Tuning a minibinder against quinone oxidoreductase 2

The target was quinone oxidoreductase 2 from Stappiaceae, possibly a single domain of it: MIAVTGANGQLGRLVLKHLAKQTSEQVRALVRTPAKGQDIASEQISVVKGDYDDPASLAAALSGVERLVVISGSEVGKRVPQHAAIIDAAKAAGVQFIVYTSLLNVPQSSLILGAEHIETEKLLVESGIAHAILRNGWYLENFAGTVAAALAHGAVIGASGDGKFSAAGREDYAEAAAKVVAGTDLSTRSFDLGGTPAFTRREFAEELSRLSGRTIAYNNLDETAYAEILVQAGLPEGLAKALADADRGAEAGELETASTDLEKLIGRPAKTLRSFIEEALATSERTV

The starting design was a 63-residue minibinder: MITVEELKKLGIDNVEFGKDESIIYAFKKEEDGKTYYVNIEVSGDSFDVKVFEDKDEFLDFLR

Folding the sequences together gives this model.
């Protein structure tokens, strides 16, 4: 029995999709609100309640589970207690192997987003459960707003200087998580996952210009100015600050990896910047 | 406009945090005399943005 936490989230649904292709084992999808996740259910996938803030739900959901994918929570600032509850329930249930979705450079990460991953990785070690840590690079999907804004205003903006992002598609990271949890190597280890080649926001603007037929500039801002623009665009202050901080981290090299672990795990190239921009341009005809 | 409370003043209903496995930010945006309804879904360290011109379609999507 394989279980997936956060299974109704965007990454979780893709992990389930890839598990269905990679194993015949029964899969248990832990979702906060089962009524809202019933479209996930199949002959192979059962949907059960697994609420990070409800330990009894986690204990019931993990009964008989051998291997677990812990997808990191979405509530930045609250994730460490939530992840601790999942790991504690997994230990009590006798889970033999955990796959955890972490972040690049986490042992040394200075990112706001990295802090809770640092603590969660410590909890995994302390649990004594064998585990694979997937240190994911940036998500290409995190640039969707960048494409929309650039088409509207003629520039890619950011605060990463000429820092590089080792980015891949959400589905690429999901396929890697599914491959590792469904695989035969259940040893404790870590992976640095990111798409190749790494790219700068300047290269993003150049590729967007080429594919759109428009001249798109790259406007590099300082971190505070970039965060203020994101807030003015409507992003919540916490999210805007985290994204601007991630750009600062990228400038410092914290979102780049030389590793090819992602492509090795999935047996194919990861989603490319070009493919992502092509898809975003096709969709933008239906969005502003 | 920019906070949950400001969205409510503009007639956009609550941003529901922790809905299912994601955090949802929903807000109204005015640009060049046009009104847009924006959904940001945060999932772990990634996020998606969806933009609607029709308020009812947007509210149906939020369900």
């Amino acid at each position: 029995m394989i279980a997936v936490t956060g299974a109704n989230g965007q990454l979780g649904r893709l992990v389930l999709k890839h598990l269905a292709k990679q194993t015949s084992e029964q899969v248990r999808a832990l979702v906060r609100t089962p009524a809202k996740g019933q479209d996930i259910a199949s002959e192979q996938i059962s949907v059960v309640k697994g609420d990070y803030d409800d330990p009894a739900s986690l204990a019931a959901a993990l009964s008989g589970v051998e291997r677990l994918v812990v997808i990191s929570g979405s509530e930045v600032g609250k994730r460490v207690p939530q992840h601790a509850a999942i790991i504690d329930a997994a230990k009590a249930a006798g889970v033999q192997f955990i796959v955890y979705t972490s972040l690049l450079n986490v042992p040394q990460s200075s990112l706001i987003l990295g802090a809770e991953h640092i603590e969660t990785e410590k909890l995994l070690v302390e649990s004594g459960i064998a585990h694979a840590i997937l240190r994911n690079g940036w998500y290409l999907e995190n640039f969707a707003g960048t494409v929309a804004a650039a088409l509207a205003h003629g520039a890619v903006i950011g605060a990463s200087g000429d820092g590089k992002f080792s980015a891949a598609g959400r589905e690429d990271y999901a396929e890697a998580a599914a491959k590792v949890v469904a695989g035969t190597d259940l040893s404790t280890r870590s992976f640095d996952l990111g798409g190749t080649p790494a790219f700068t926001r300047r290269e993003f603007a150049e590729e967007l210009s080429r594919l759109s037929g428009r001249t798109i500039a790259y406007n590099n801002l300082d971190e505070t100015a970039y965060a203020e623009i994101l807030v003015q665009a409507g992003l919540p202050e916490g999210l805007a600050k985290a994204l601007a901080d991630a750009d600062r981290g990228a400038e410092a090299g914290e979102l780049e990896t030389a590793s090819t672990d992602l492509e090795k795990l999935i047996g194919r190239p990861a989603k490319t910047l070009r493919s992502f921009i092509e898809e975003a341009l096709a969709t933008s005809e239906r969005t502003v | 406009m920019i906070t949950v409370e400001e969205l409510k003043k503009l007639g956009i209903d609550n941003v529901e945090f922790g809905k299912d496995e994601s955090i949802i930010y929903a807000f109204k945006k005015e640009e060049d005399g046009k009104t847009y309804y924006v959904n940001i879904e945060v999932s772990g360290d990634s996020f998606d943005v969806k933009v609607f011109e029709d308020k009812d379609e947007f509210l149906d999507f939020l369900r």

Every structure and binding outcome here was predicted, and none was measured. The binder began with its strands and two loops against the target. The loop carrying D20 and E21 met the target's G6, N8, G9, R32 and S74. Binder residues 44 to 48 ran past the target's S74, R79, H117, N142 and R170, while Y25, F27, I40, V42 and F47 faced a largely nonpolar patch formed by the target's G234, L235, P236, L239 and L243. Each round changed the parent sequence, meaning the best design up to that point.

Round 1. The predicted effect of I23V on binding was negligible. On strand 2, isoleucine had rested against the target's E75, and valine touched both S74 and E75. Either branched side chain seemed to serve, and the parent sequence was kept.

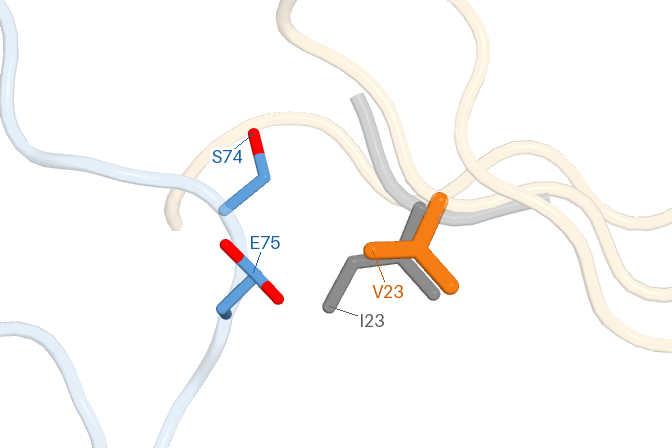
I23V beside the target's S74 and E75, with the old side chain in gray, the new one in orange and target residues in blue. Each close-up shows one of several predicted models, with close polar atoms joined by dashes; some don't hold up in repeat predictions, and the text doesn't count them.

Round 2. When E21S/I23H/D45A/F47L was introduced, predicted binding declined sharply. No reliable pose emerged. In the parent, E21 had hydrogen-bonded to the target's R32 backbone, I23 had touched E75, D45 had engaged R79 and H117, and F47 had lain against N142 and L243. Removing so much together probably left too little to hold the binder, but no single change could be blamed.

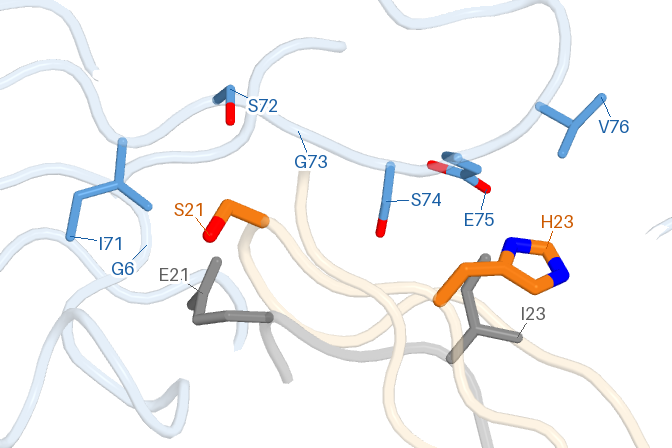
E21S and I23H with the target's G6 and the stretch from I71 to V76.

Round 3. K50Y improved predicted binding. The lysine on strand 4 had made no lasting contact, whereas tyrosine hydrogen-bonded to the target's Q10. Its rigid ring plausibly held a hydroxyl within reach of the glutamine amide, and this variant became the parent sequence.

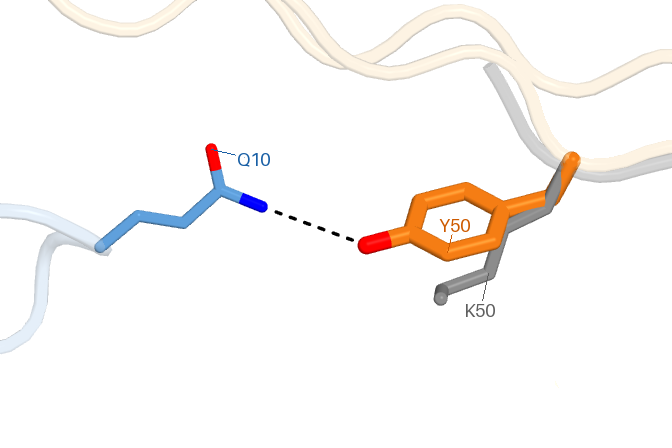
K50Y with the target's Q10.

Round 4. The E21L/K29E/D45H/D48E variant was predicted to engage the target far less strongly than the parent did. It could not be placed with confidence. K29 had only grazed the target's A233, but E21 had bonded to the R32 backbone, and D45 and D48 had formed salt bridges with R79 and R170. Disturbing these acidic side chains together was a likely cause, though their separate costs were unknown.

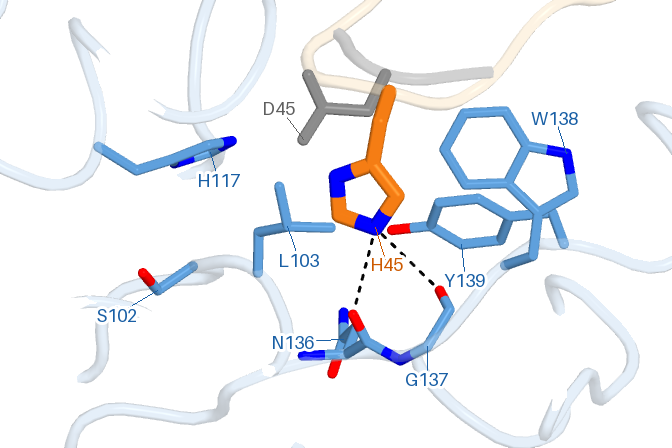
D45H among target residues including L103, H117, W138 and Y139.

Round 5. For E21Q, the computed result was a decrease in binding. Glutamine kept the contact with the target's G6 and the main-chain bond to S74, but lost N8, G9 and the hydrogen bond to the R32 backbone. The binder's D20 picked up bonds to the backbone of R32 and T33, which apparently did not compensate in this parent.

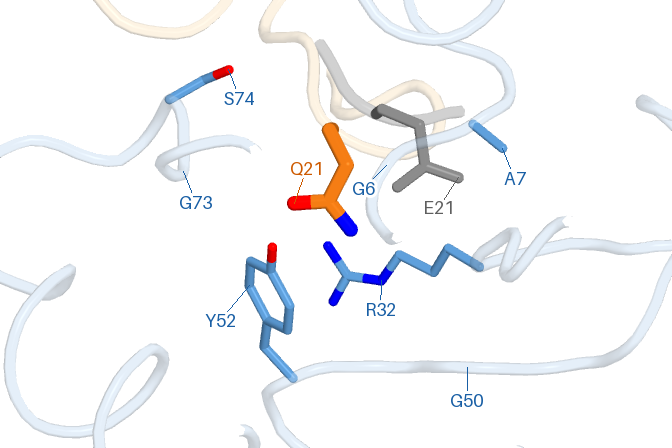
E21Q with target residues including G6, R32, Y52 and S74.

Round 6. With I40H in the parent sequence, modelled binding declined. Both side chains touched the target's L235 from strand 3. The binder's F47 gained contacts with the target's L113, W138 and L239, while E41 slipped away from Q10. A polar imidazole was probably a poorer partner for leucine than isoleucine had been.

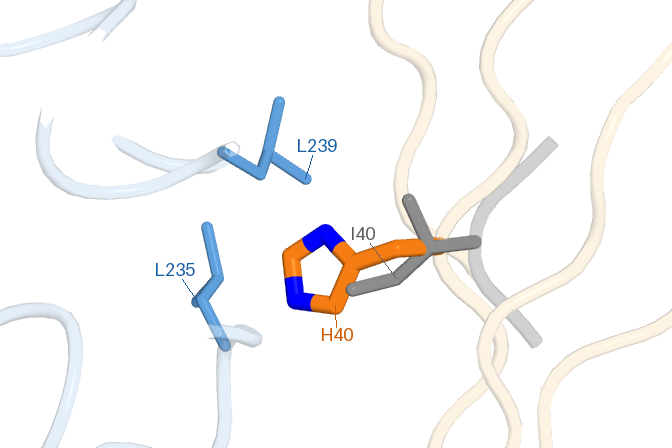
I40H with the target's L235 and L239.

Round 7. Y25P greatly weakened predicted binding. Proline still touched the target's P236, but contacts elsewhere disappeared: binder E21 with G9, E41 with Q10, and the G44 main chain with S74. Proline lacks an amide hydrogen and fits poorly within a sheet, so it may have distorted strand 2 and shifted its neighbors.

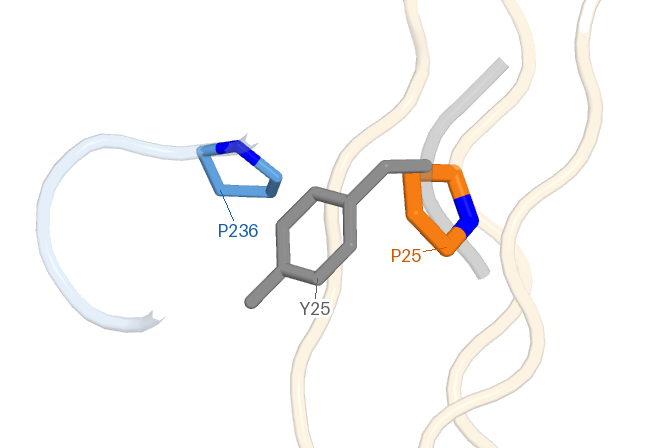
Y25P with the target's P236.

Round 8. The E41Y/G44K variant was expected to bind far less strongly than the parent. It had no dependable pose. E41 had lain against the target's Q10, and G44 had bonded to S74 through its main chain. A loop that close to the target may have had no room for lysine, although the tyrosine could also have been responsible.

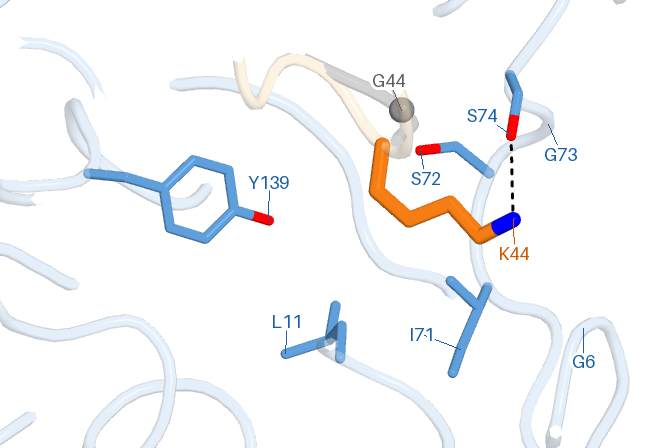
G44K among target residues including L11, I71, S74 and Y139.

Round 9. The predicted change for Y25M was a drop in binding. Methionine kept the target's P236 and also reached L239, while the binder's D20 lost its packing against N8. Aromatic rings sit well against proline, and a flexible side chain may have been a poor substitute despite its extra reach.

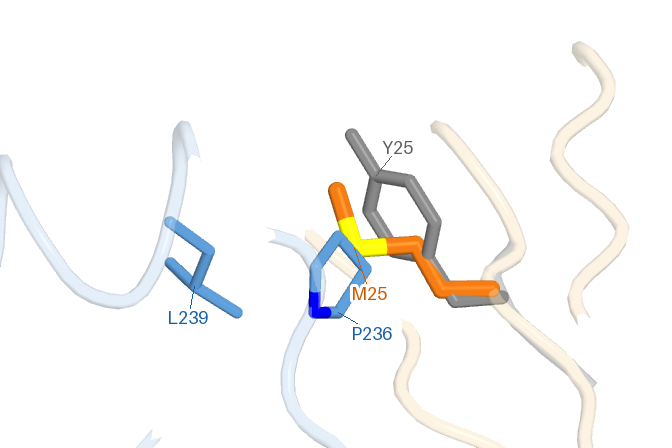
Y25M with the target's P236 and L239.

Round 10. When D48W was introduced, computed binding fell. The aspartate on strand 4 had hydrogen-bonded to the target's Q10 and formed a salt bridge with R170. Tryptophan merely brushed E141 and R170, suggesting that bulk could not replace a complementary charge.

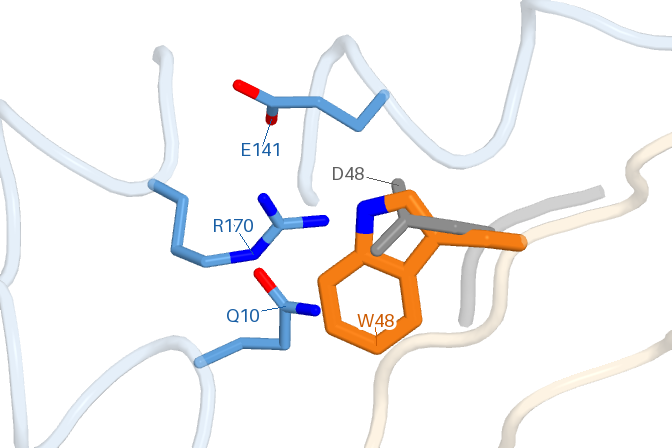
D48W with the target's Q10, E141 and R170.

Round 11. D48K/E53L weakened predicted binding. Lysine touched the target's Q10 but put a positive charge near R170, where the salt bridge had been. The change at loop position 53 removed only a glancing contact with the target's V288. New hydrogen bonds from binder K29 to the A233 backbone and from S46 to N142 did not rescue the variant. Given round 10, the charge reversal was the likelier cause.

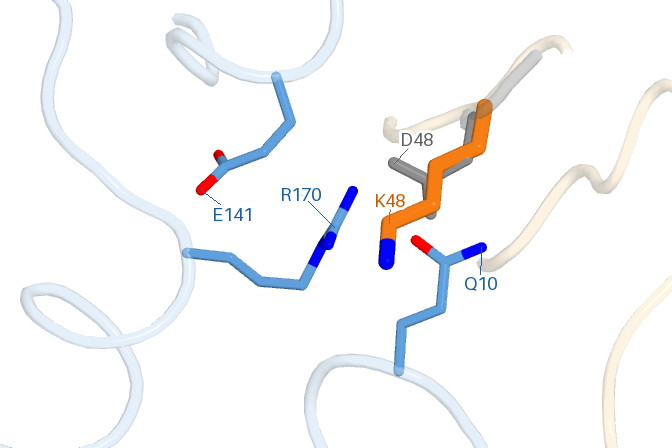
D48K with the target's Q10, E141 and R170.

Round 12. The F27L variant engaged the target less strongly than the parent in the model. Leucine still met the target's G234 from strand 2, and the binder's K29 gained a bond to the A233 backbone, so the contacts did not explain the decline. A flat ring may simply cover a glycine better.

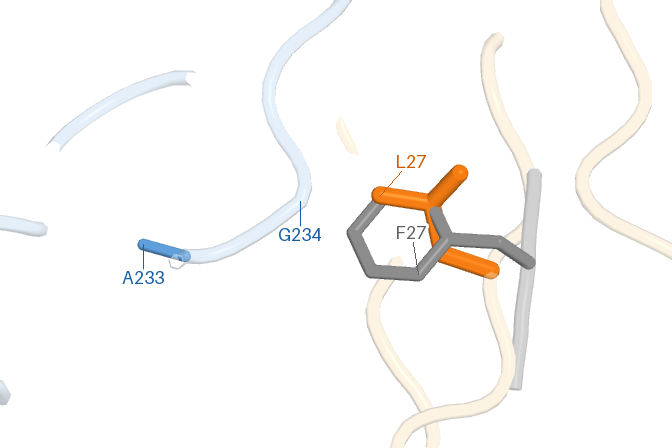
F27L with the target's A233 and G234.

Round 13. For G18V/I24Y/S43D/K55L, the prediction was an increase in binding. Position 18 on strand 1 had offered no stable contact, and valine now met the target's R32 and E75. On strand 3, S43 had only skimmed the target's Q10 and S74, whereas aspartate lay against G9 and Q10 and hydrogen-bonded to the backbone of Q10 and L11. These residues begin a helix, where free amide groups generally welcome a carboxylate. Binder positions 24 and 55 made no lasting contact before or after. The main chains of the binder's D20 and V42 gained bonds to R32 and S74 respectively, and D48 lost its bond to Q10. D43 offered an appealing explanation, but it was never tested alone. All four changes passed into the parent sequence.

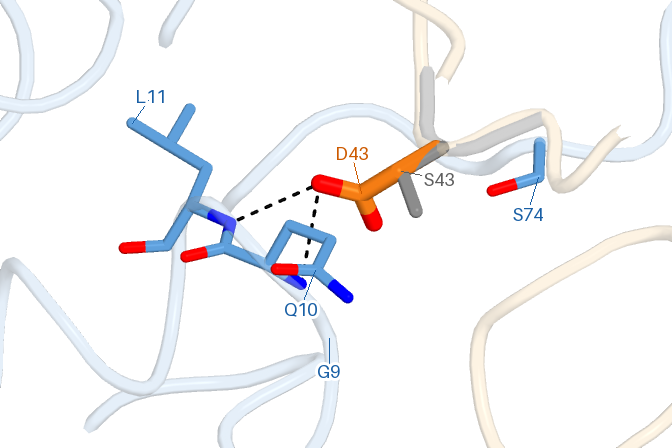
S43D with the target's G9, Q10, L11 and S74.

Round 14. With E21Q/I23V added to the parent, predicted binding improved. Glutamine gave up the target's N8 and the R32 backbone, kept G6, G9 and its main-chain bond to S74, and made new hydrogen bonds to S74 and the S72 backbone. V23 touched S74 and E75 just as isoleucine had. The binder's D20 settled against V31 and R32, while V18 lost its packing with R32 and D43 its packing with Q10.

In earlier parents, E21Q alone had lowered predicted binding and I23V alone had been neutral. The gain therefore seemed to depend on the pairing or on the changes from round 13, perhaps because a neutral amide fitted better once D43 had brought another negative charge to the site. Both changes were carried forward.

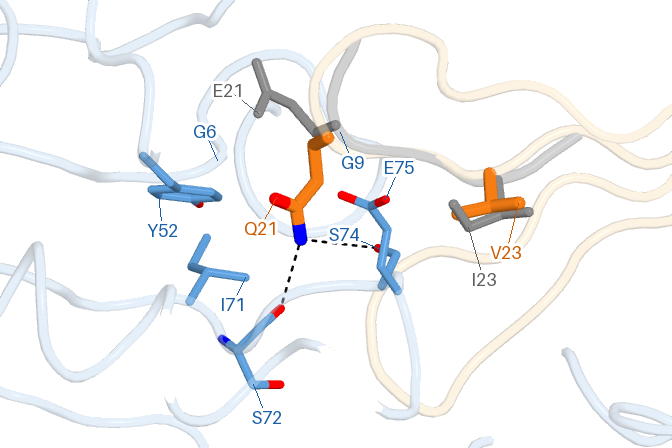
E21Q and I23V with target residues including G6, G9, S72, S74 and E75.

Round 15. D20T severely weakened predicted binding. The loop aspartate had nestled against the target's N8, V31 and R32 and hydrogen-bonded to the backbone of R32 and T33. Threonine touched only N8 and K36, and the binder's I40 also lost L239. A short, branched alcohol apparently could not reproduce the carboxylate's hold on the target backbone.

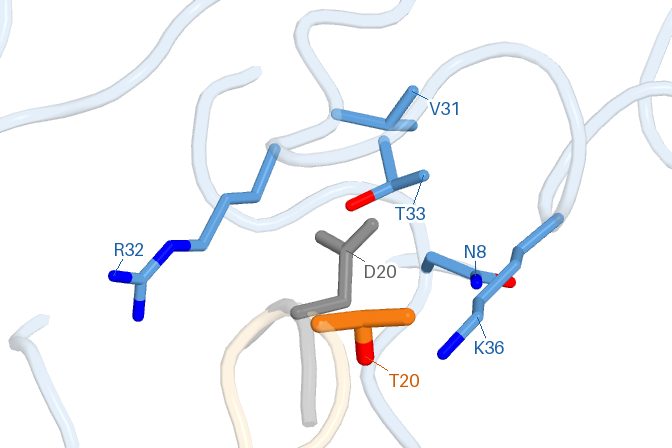
D20T with the target's N8, V31, R32, T33 and K36.

Round 16. The Q21N/V23Q/E31H/V42Q variant was modelled as binding less strongly than the parent. The shorter N21 bonded to the target's N8 backbone but lost G9 and the side-chain bonds to S72 and S74. Q23 lost the target's E75, Q42 lost L239, and position 31 only grazed H153 with either residue. The binder's D20 loosened from V31 and R32, although D43 gained packing with Q10 and F47 with L239. The shortened amide and the loss of both valines were all plausible contributors.

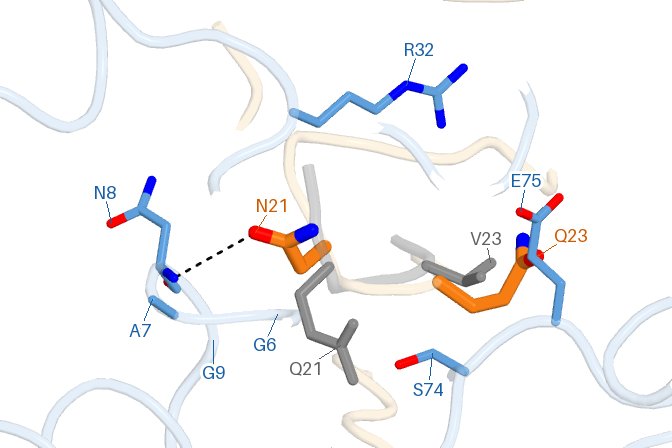
Q21N and V23Q with target residues including G6, N8, S74 and E75.

Round 17. The predicted effect of Q21L was a large decrease in binding. Leucine touched the target's G6 and Y52 and kept the main-chain bond to S74, but lost G9 and the side-chain bonds to S72 and S74. The binder's D20 lost V31 while gaining a bond to N8, and D43 regained packing with Q10. A nonpolar side chain probably left polar groups in this pocket without partners.

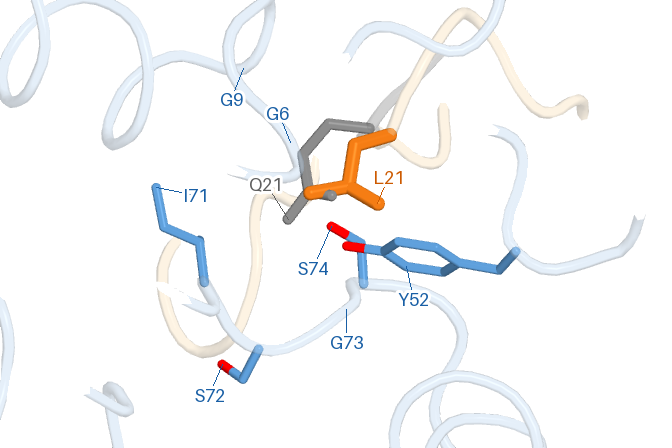
Q21L with target residues including G6, G9, Y52, S72 and S74.

The best design was the parent sequence from round 14, carrying G18V/E21Q/I23V/I24Y/S43D/K50Y/K55L. It had a confidently modelled interface and was predicted to bind far better than the start: MITVEELKKLGIDNVEFVKDQSVYYAFKKEEDGKTYYVNIEVDGDSFDVYVFEDLDEFLDFLR

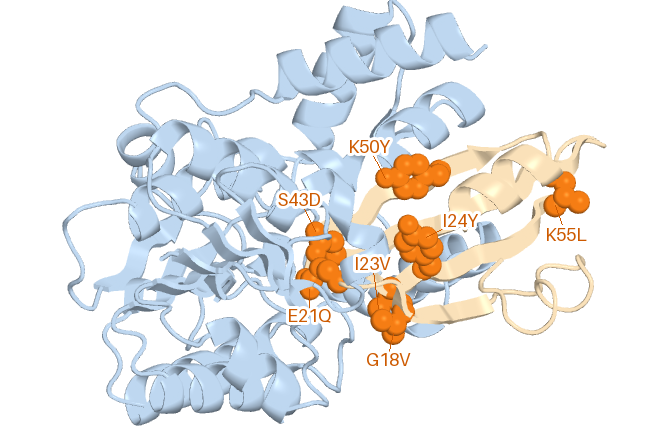
The final complex, with the target in pale blue, the binder in pale orange and side chains that differ from the start as orange spheres.

For this target, the predictions favored precise polar contacts around its glycine-rich loops. Binder position 20 called for aspartate against the target's R32 and T33 backbone, and position 21 for a long polar side chain near S72 and S74, with glutamine favored only in the later setting. Aspartate at 48 facing R170 and tyrosine at 50 facing Q10 each had support from single changes. V18 near the target's E75, D43 at the start of the Q10 helix, G44 beside S74 and D45 facing R79 and H117 also belonged to the favored design, but were tested only in combinations.

On the target's patch from G234 to L239, the predictions favored aromatic rings at binder positions 25 and 27 and a nonpolar side chain at 40, with weaker evidence for valine at 42. Position 23 accepted valine or isoleucine. They argued against threonine at 20, leucine at 21, proline in strand 2, histidine at 40, and a bulky or positive side chain opposite the target's R170.